The starting design is an antibody Fv for which modelling finds no settled placement on its target, an inositol monophosphatase from Pseudomonadota. All structures and binding outcomes here come from computation rather than measurement.

Target sequence: MSTTGSQPSQSSEPTQLLHLVFGGELTSLEGITFRDLSKLDIVGIFPDYASAAMAWKAKAQQTVDSALTRYFIVHLHKLLQP

Starting design: VH: DVQLQESGPSLVKPSQTLSLTCSVTGDSIKSDNWSWIRKFPGNRLEYMGYVSSKGKAKYNPSLKSRISITRDTSKNQYYLDLNSVTTEDTATYYCANFFLDYWGQGTLVTVSA VL: DIVLTQSPATLSVTPGNSVSLSCRASQSVGRFLHWYQQKSHESPRLLIKFASELESGIPSRFSGSGSGTDFTLSINSVETEDFGMYFCQQDLGNLYTFGGGTKLEIK

Predicted starting complex, target first:
């Protein structure tokens, strides 16, 4: 089902490719295990890779001095199943 | 439209300090992090380190006793100083942003007696 | 230190054929692995970020795959402008490392 409301358009509307950006402090750089799941930073869900990448870059730059803090882009659009 | 340009000497004698400047145009360096990379003869790339938006620097451990990366936000420039150079420091030196998607043209520095 | 090992060191190919370039990390880097092209007398150019995300403006004949320790850059139907050096780079840590490079040359 389309989420474009009552007037869906296929000819000029960009396809939504949902991307999640989130991050937090890892226990080490040798894996992807977070120190505290309650402190994950859920940055947002974005309609395309470009907007997700901008959000990711902003967070990564902001936290560069925290050696164990890492942010990720998840391709949610590839994981959604009816 | 961000552009980076390296400048400095092309020839440095052993035991001297190699000093390079990166001039950034099209955006302010104040809120971003900035990198130095070098490419040796034989095409090996080495990340040298960065200076952060807060003026702190982190260095490749292989260089930590010899390297300094600083910035001057009023000139929109950042700098590389590499002390006590040897012929093994002969390389093309690049400035780049932190994520390495914008690079300068590179400047070849030869260390030779 | 995260060591990135690229193979082969040199790859000779006839234009129109497809190739794959390998990068292996000494420890898991997740998807924090990026690919660069460098032609003679040019600066490195970002091709692929996060193992598989094509950079804007890069032709779709380039693709990347892998996660963890084993990564592949693929070029479908190599064109003459594709010859040059290819490097992988990891940024899991704040002090990045590069692979030793693969030279792609005309057969």
């Amino acid at each position: 089902m389309s989420t474009t409301g009552s007037q869906p358009s296929q000819s000029s509307e960009p396809t939504q490719l949902l991307h999640l950006v989130f991050g937090g402090e890892l226990t080490s750089l040798e894996g992807i295990t977070f120190r505290d799941l309650s402190k994950l930073d859920i940055v947002g869900i974005f309609p395309d890779y470009a907007s997700a990448a901008m959000a990711w870059k902003a967070k990564a730059q902001q936290t560069v001095d925290s050696a164990l803090t890492r942010y990720f882009i998840v391709h949610l659009h590839k994981l959604l199943q009816p | 439209d961000v552009q980076l340009q390296e400048s400095g000497p092309s020839l440095v004698k052993p035991s001297q300090t190699l000093s390079l400047t990166c001039s950034v145009t099209g955006d302010s360096i104040k809120s971003d992090n900035w990198s130095w990379i070098r490419k040796f003869p034989g095409n090996r790339l080495e990340y040298m380190g960065y200076v952060s938006s807060k003026g702190k620097a982190k260095y490749n451990p292989s260089l930590k006793s010899r390297i300094s990366i600083t910035r001057d936000t009023s000139k929109n420039q950042y700098y590389l100083d590499l002390n006590s150079v040897t012929t093994e420091d002969t390389a093309t030196y690049y400035c780049a942003n932190f994520f390495l998607d914008y690079w300068g043209q590179g400047t070849l520095v030869t260390v030779s007696a | 230190d995260i060591v990135l090992t690229q193979s082969p060191a040199t790859l000779s190919v006839t234009p129109g054929n497809s190739v794959s370039l390998s990068c292996r990390a000494s420890q898991s880097v997740g998807r924090f692995l990026h690919w660069y092209q460098q032609k003679s007398h040019e600066s490195p150019r970002l091709l692929i970020k996060f193992a598989s995300e094509l950079e804007s403006g890069i032709p779709s004949r380039f693709s990347g795959s892998g996660s963890g320790t084993d990564f592949t850059l693929s070029i479908n139907s190599v064109e003459t402008e594709d010859f040059g050096m290819y490097f992988c780079q990891q940024d899991l840590g704040n002090l990045y490392t590069f692979g030793g490079g693969t030279k792609l040359e005309i057969k």

Numbering runs sequentially along each chain, with no antibody scheme applied. Binder residues are marked VH or VL, and each design is compared with the incumbent, the best one so far.

Design 1 makes VL G30I in CDR-L1, where the glycine has no contacts that can be assigned. With this substitution, the binder is predicted to rank far above the starting design. The isoleucine rests against target I32 and F72, suggesting that a hydrophobic side chain here supplies an anchor that glycine cannot. VL G30I is carried forward.

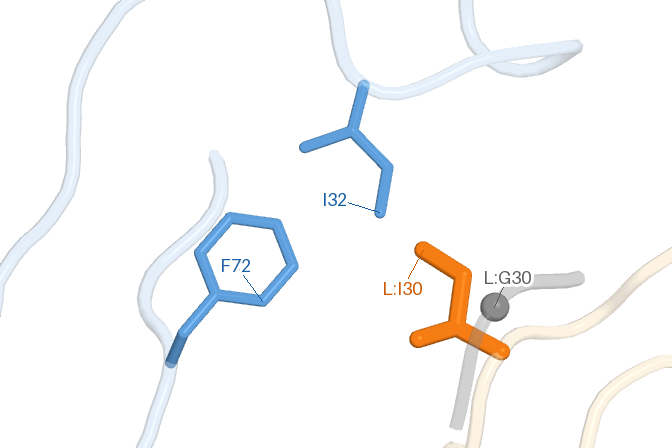
VL G30I is shown with target I32 and F72, with the old residue in gray, the new side chain in orange and the target residues in blue. Only one of the repeated predictions is pictured each time, with dashes for its possible hydrogen bonds; a bond that most other predictions lack is treated as absent in the text.

Design 2 makes VL E53Y in CDR-L2. The glutamate lies against target Y49 and hydrogen-bonds to target H75. The modelled interaction loses strength against the incumbent. Tyrosine makes both of the same contacts, so they do not explain the loss, and the glutamate stays.

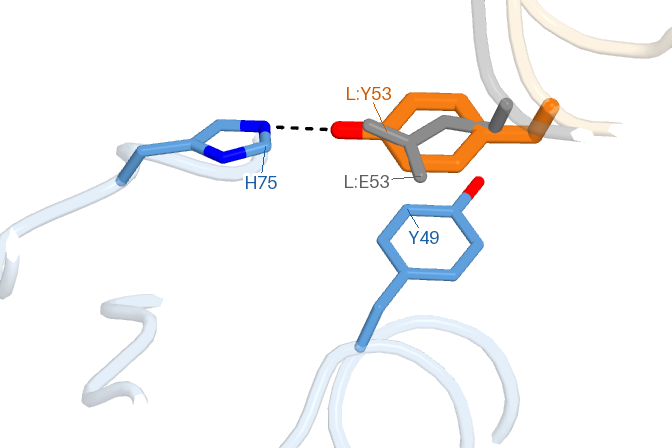
VL E53Y is shown beside target Y49 and H75.

Design 3 combines VH S52E/F99Q/D101Y with VL Q27N. In CDR-H3, VH F99 covers target helix residues W56, K57, A60 and Q61, while VH D101 forms a salt bridge with target K57. VH S52 hydrogen-bonds to target D65, and VL Q27 grazes target L29 and E30. Predicted association is strongly disfavored relative to the incumbent, and no reliable placement emerges. Losing the aromatic cover and the charge pair could each contribute, as could putting an acid beside target D65. The set is dropped.

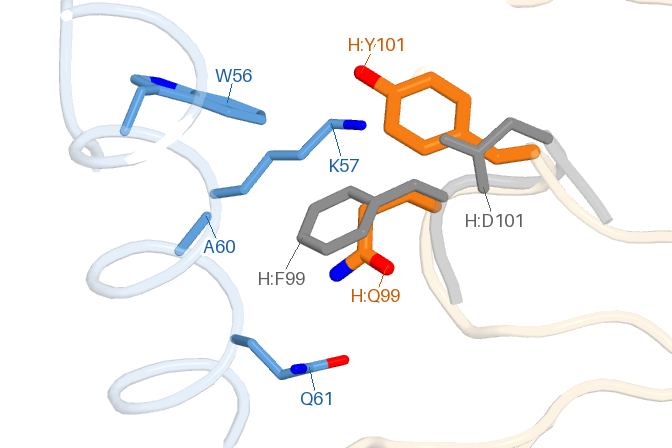
VH F99Q/D101Y is laid onto the earlier design's pose, near target W56, K57, A60 and Q61.

Design 4 makes VH Y50I in CDR-H2, replacing a ring that sits against target V64. The variant is predicted to bind less strongly and is set aside. Isoleucine finds no lasting contact. VH F98 picks up target A60 and Q61, but VH D32 and N33 stop packing against target Q61, and VH S52 loses its bond to target D65. The shorter, branched side chain may be unable to reach this target loop.

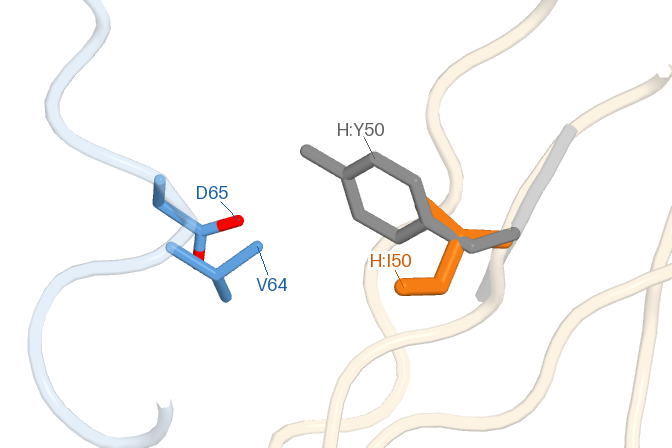
VH Y50I is shown with target V64 and D65.

Design 5 makes VL L92Q in CDR-L3, where the leucine's backbone hydrogen-bonds to target R70. The variant is predicted to be a worse binder than the incumbent. That bond survives, and new ones join VH Y50 to the target V64 backbone and the VL G93 backbone to target R70, while VH N33 loses its packing with target Q61. A polar amide may suit this spot poorly despite the added bonds. Leucine stays.

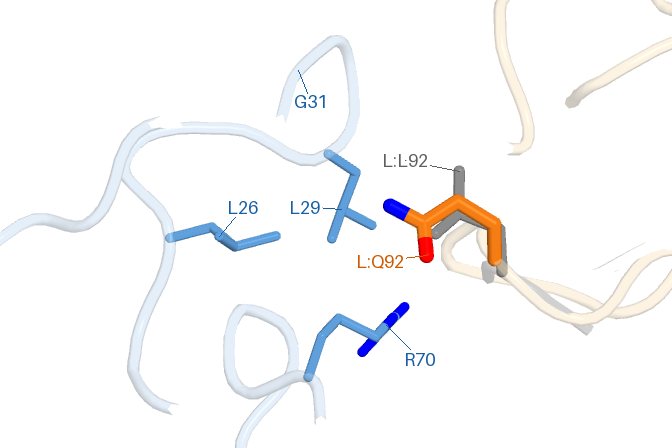
VL L92Q is shown among target L26, L29, G31 and R70.

Design 6 makes VL L92I, at the same backbone link to target R70. With isoleucine, the binder is expected to rank below the incumbent. The link holds and VL K49 gains target Y49, but contacts are lost between VL F32 and target W56, VH N33 and target Q61, and VH S52 and target D65. Hydrophobicity alone seems insufficient, perhaps because branching near the backbone shifts the fit. The substitution is dropped.

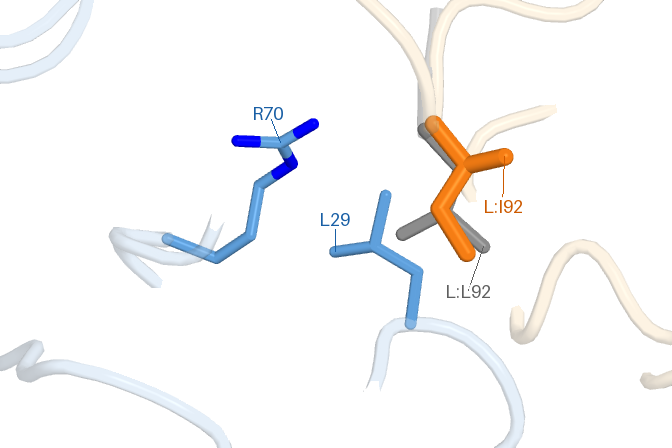
VL L92I is shown beside target L29 and R70.

Design 7 combines VH Y50L/F99N with VL Q27H/F50V. VH Y50 meets target V64, VH F99 and VL F50 both lean on target W56, and VL Q27 skims target L29 and E30. The computed interaction loses much of the incumbent's strength, and the Fv has no dependable pose. Removing three contacting rings is a plausible cause, though their effects cannot be separated. None of the substitutions is kept.

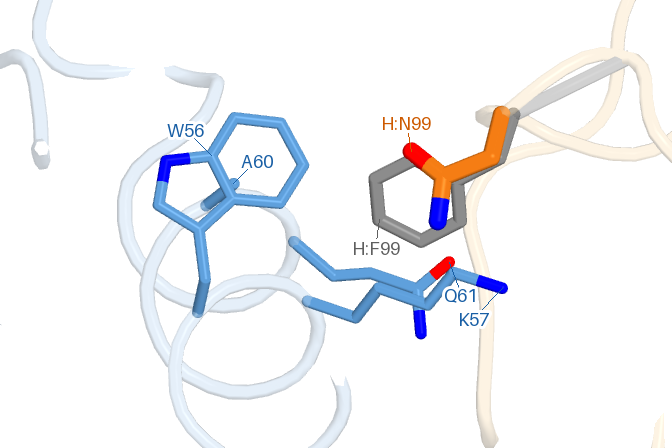
VH F99N is overlaid on the earlier design's pose with target W56, K57, A60 and Q61.

Design 8 makes VL G93D in CDR-L3, where glycine only brushes target L29 and R70. Predicted association is favored over the incumbent. Aspartate touches the same residues just as lightly, so the contacts offer no clear explanation. Attraction to the arginine or a less flexible loop might help. VL G93D joins the incumbent.

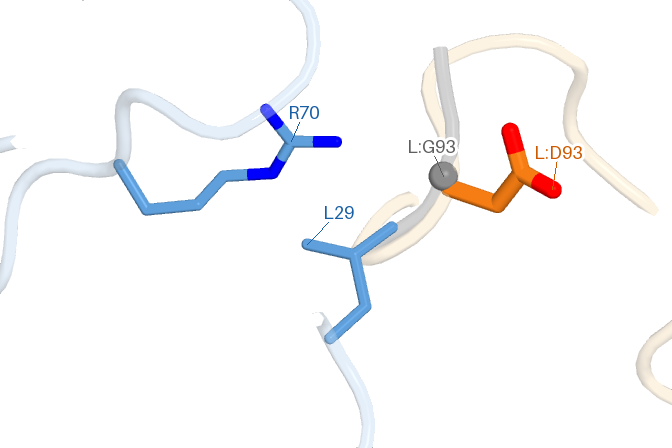
VL G93D is shown with target L29 and R70.

Design 9 makes VH Y50H, changing the ring against target V64. The variant is predicted to bind about as strongly, and the incumbent stands. Histidine keeps the valine contact. Elsewhere, VL Q27 and D93 engage target L29, while VH D32 and N33 each lose a contact with target Q61 and VL E53 loses its bond to target H75. Taken with the isoleucine result, this suggests that a flat ring matters more than the tyrosine hydroxyl.

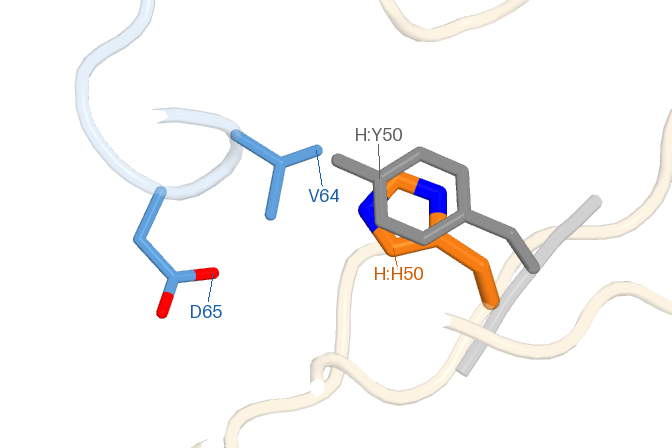
VH Y50H is shown next to target V64 and D65.

Design 10 makes VH D101S, at the CDR-H3 salt bridge to target K57. The variant is expected to be a worse binder than the incumbent. Serine has no stable partner on the target. The shifts elsewhere largely match those tolerated with VH Y50H, which points to the missing charge pair as the cost. Aspartate is retained.

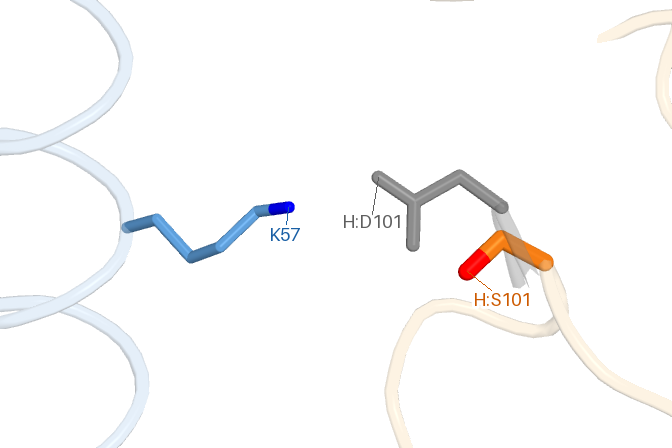
VH D101S is shown with target K57.

Design 11 makes VH K54E in CDR-H2, where lysine has only glancing contact with target D65. With glutamate, the binder is predicted to rank below the incumbent. The contact remains marginal, but charges act over a distance, and the reversal plausibly turns attraction to the aspartate into repulsion. Lysine stays.

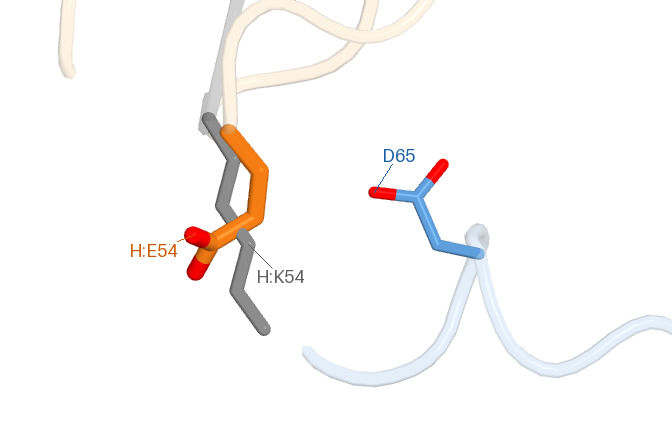
VH K54E is shown near target D65.

Design 12 combines VH D32S with VL F50W/D91T/D93E. VH D32 in CDR-H1 hydrogen-bonds to and presses against target Q61. VL F50 lies on target W56, which VL D91 just reaches, and VL D93 grazes target L29 and R70. The modelled interaction weakens greatly against the incumbent. VH S32 hardly reaches target Q61, VL T91 has no persistent contact, and VL I30 leaves target F72, while VL W50 and E93 keep their predecessors' partners. The lost hydrogen bond or the bulkier ring could be responsible, but neither is isolated. The set is discarded.

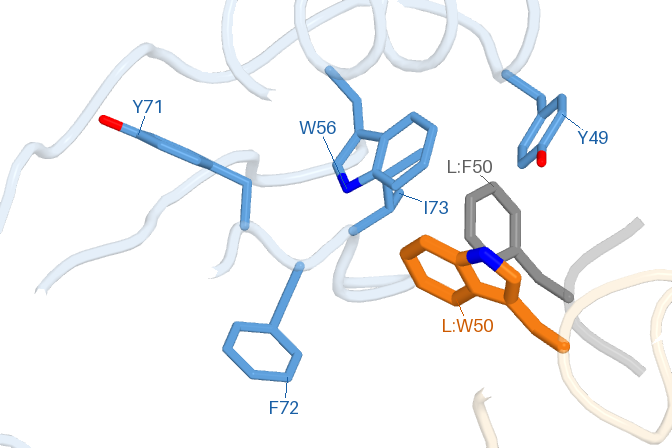
VL F50W is shown among target Y49, W56, Y71, F72 and I73.

Design 13 makes VH S52D, at the CDR-H2 serine that hydrogen-bonds to target D65. Computed association is heavily disfavored relative to the incumbent, and the placement becomes uncertain. The likely reason is that a small hydrogen-bond donor gives way to a carboxylate facing another carboxylate, which also fits the earlier set containing VH S52E. Serine stays.

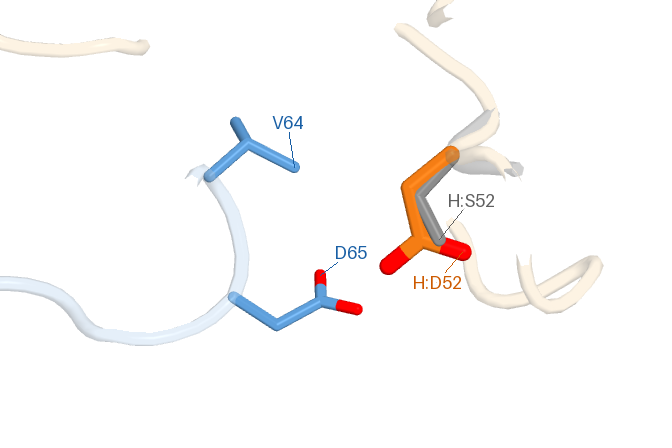
VH S52D is laid onto the earlier design's pose beside target V64 and D65.

Design 14 makes VL F32L/E53T/L92F/N94K. VL F32 contacts target F72, VL E53 engages target Y49 and H75, and VL N94 meets target V64. In this incumbent, VL L92 rests on target L29 as well as bonding to target R70. The variant is expected to bind far less strongly and is not kept. It yields no trustworthy pose from which to read contacts. The smaller side chains at VL 32 and 53 may loosen the hold on the target strand, but any of the four could contribute.

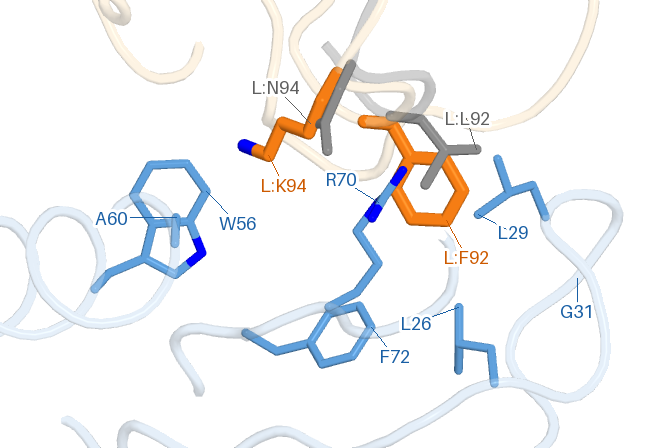
VL L92F/N94K is shown with target L26, L29, G31, W56, A60, R70 and F72.

Design 15 makes VL L92E, replacing the leucine that contacts target L29 and R70. The variant is predicted to be a much worse binder than the incumbent, with no settled position on the target. Despite the nearby arginine, a charge against the target leucine is probably costly, in keeping with the milder loss for neutral glutamine. VL L92 is retained.

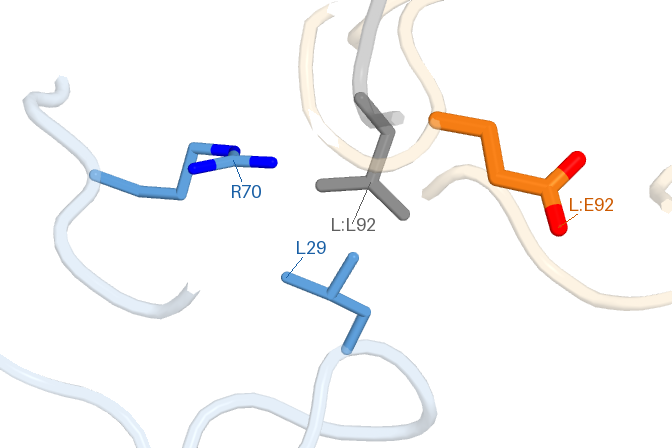
VL L92E is overlaid on the earlier design's pose near target L29 and R70.

Design 16 makes VL R31Y in CDR-L1, where arginine has no consistent contact with the target. With tyrosine, the binder is expected to rank above the incumbent. The new side chain hydrogen-bonds to the backbone of target I73, in a strand, and VL F50 gains packing against target Y49. Either these contacts or the removal of an unpartnered charge could account for the gain. VL R31Y is carried forward.

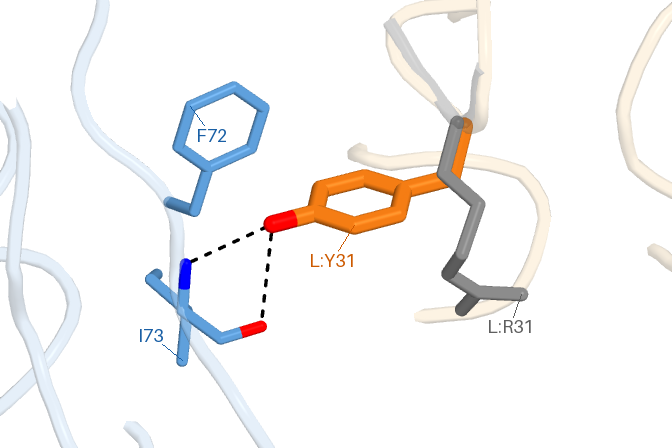
VL R31Y is shown beside target F72 and I73.

Design 17 makes VL Y31N/D91G/L92F/N94K. VL Y31 bonds to the target I73 backbone, VL D91 skims target W56, VL L92 contacts target L29 and R70, and VL N94 sits against target V64. The predicted interaction gains strength over the incumbent, and all four substitutions are kept.

VL F92 preserves the backbone bond and spreads across target L26, L29 and R70. VL K94 hydrogen-bonds to the backbone of target T63, V64, S66 and T69 and lies along target V64 and R70, close to the arginine's like charge. VL N31 only brushes target I73, and VL G91 makes no sustained contact. Elsewhere, VL Q27 and K49 gain contacts with target L29 and Y49 respectively, while some with target Q61 and F72 are lost. The broader ring and an ammonium group held among backbone carbonyls plausibly outweigh these costs, though no substitution can be credited alone. VL L92F/N94K also appears in design 14, so the accompanying substitutions seem to matter.

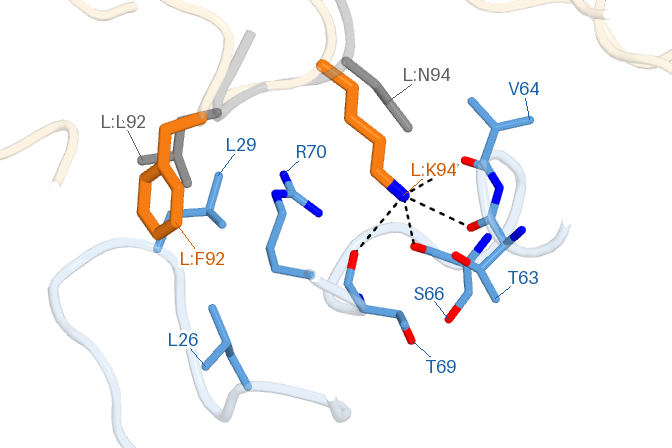
VL L92F/N94K is shown with target L26, L29, T63, V64, S66, T69 and R70.

Design 17 is the best overall and is predicted to bind far better than the start, with a confidently modelled interface. It carries VL G30I/R31N/D91G/L92F/G93D/N94K, and VH is unchanged.

Final design: VH: DVQLQESGPSLVKPSQTLSLTCSVTGDSIKSDNWSWIRKFPGNRLEYMGYVSSKGKAKYNPSLKSRISITRDTSKNQYYLDLNSVTTEDTATYYCANFFLDYWGQGTLVTVSA VL: DIVLTQSPATLSVTPGNSVSLSCRASQSVINFLHWYQQKSHESPRLLIKFASELESGIPSRFSGSGSGTDFTLSINSVETEDFGMYFCQQGFDKLYTFGGGTKLEIK

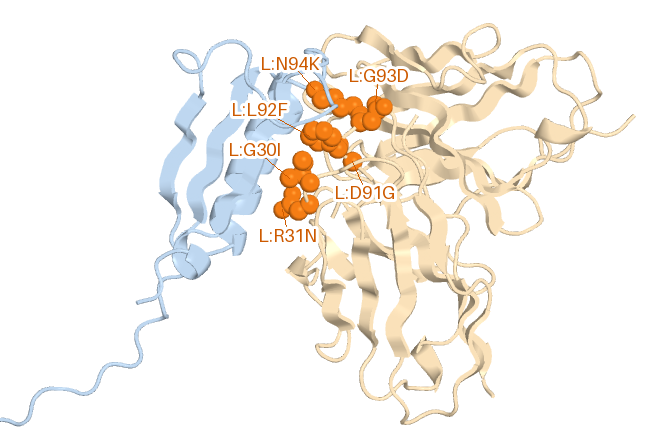
The whole final complex is shown with the target in pale blue, the binder in pale orange and the side chains that differ from the start as orange spheres.

The predictions favor a binder that covers this target's hydrophobic patches and complements the charges beside them. Single substitutions support a hydrophobic residue such as isoleucine at VL 30 against target I32, a flat ring at VH 50 against target V64, and an acid at VH 101 for target K57. Near target D65, they favor a small donor at VH 52 and lysine over glutamate at VH 54. They also favor VL E53 and D93, for less evident reasons.

Support is less direct for residues changed only in combination: the rings of VH F99 and VL F50 on target W56, VL F32 on target F72, and VH D32 bonding to target Q61. The same caution applies to VL F92 across target L26 and L29, and to VL K94 reaching the target backbone from T63 to T69.

The predictions disfavor acids facing target D65, polar, acidic or beta-branched side chains at VL 92, and sets of substitutions that strip aromatic rings from the interface.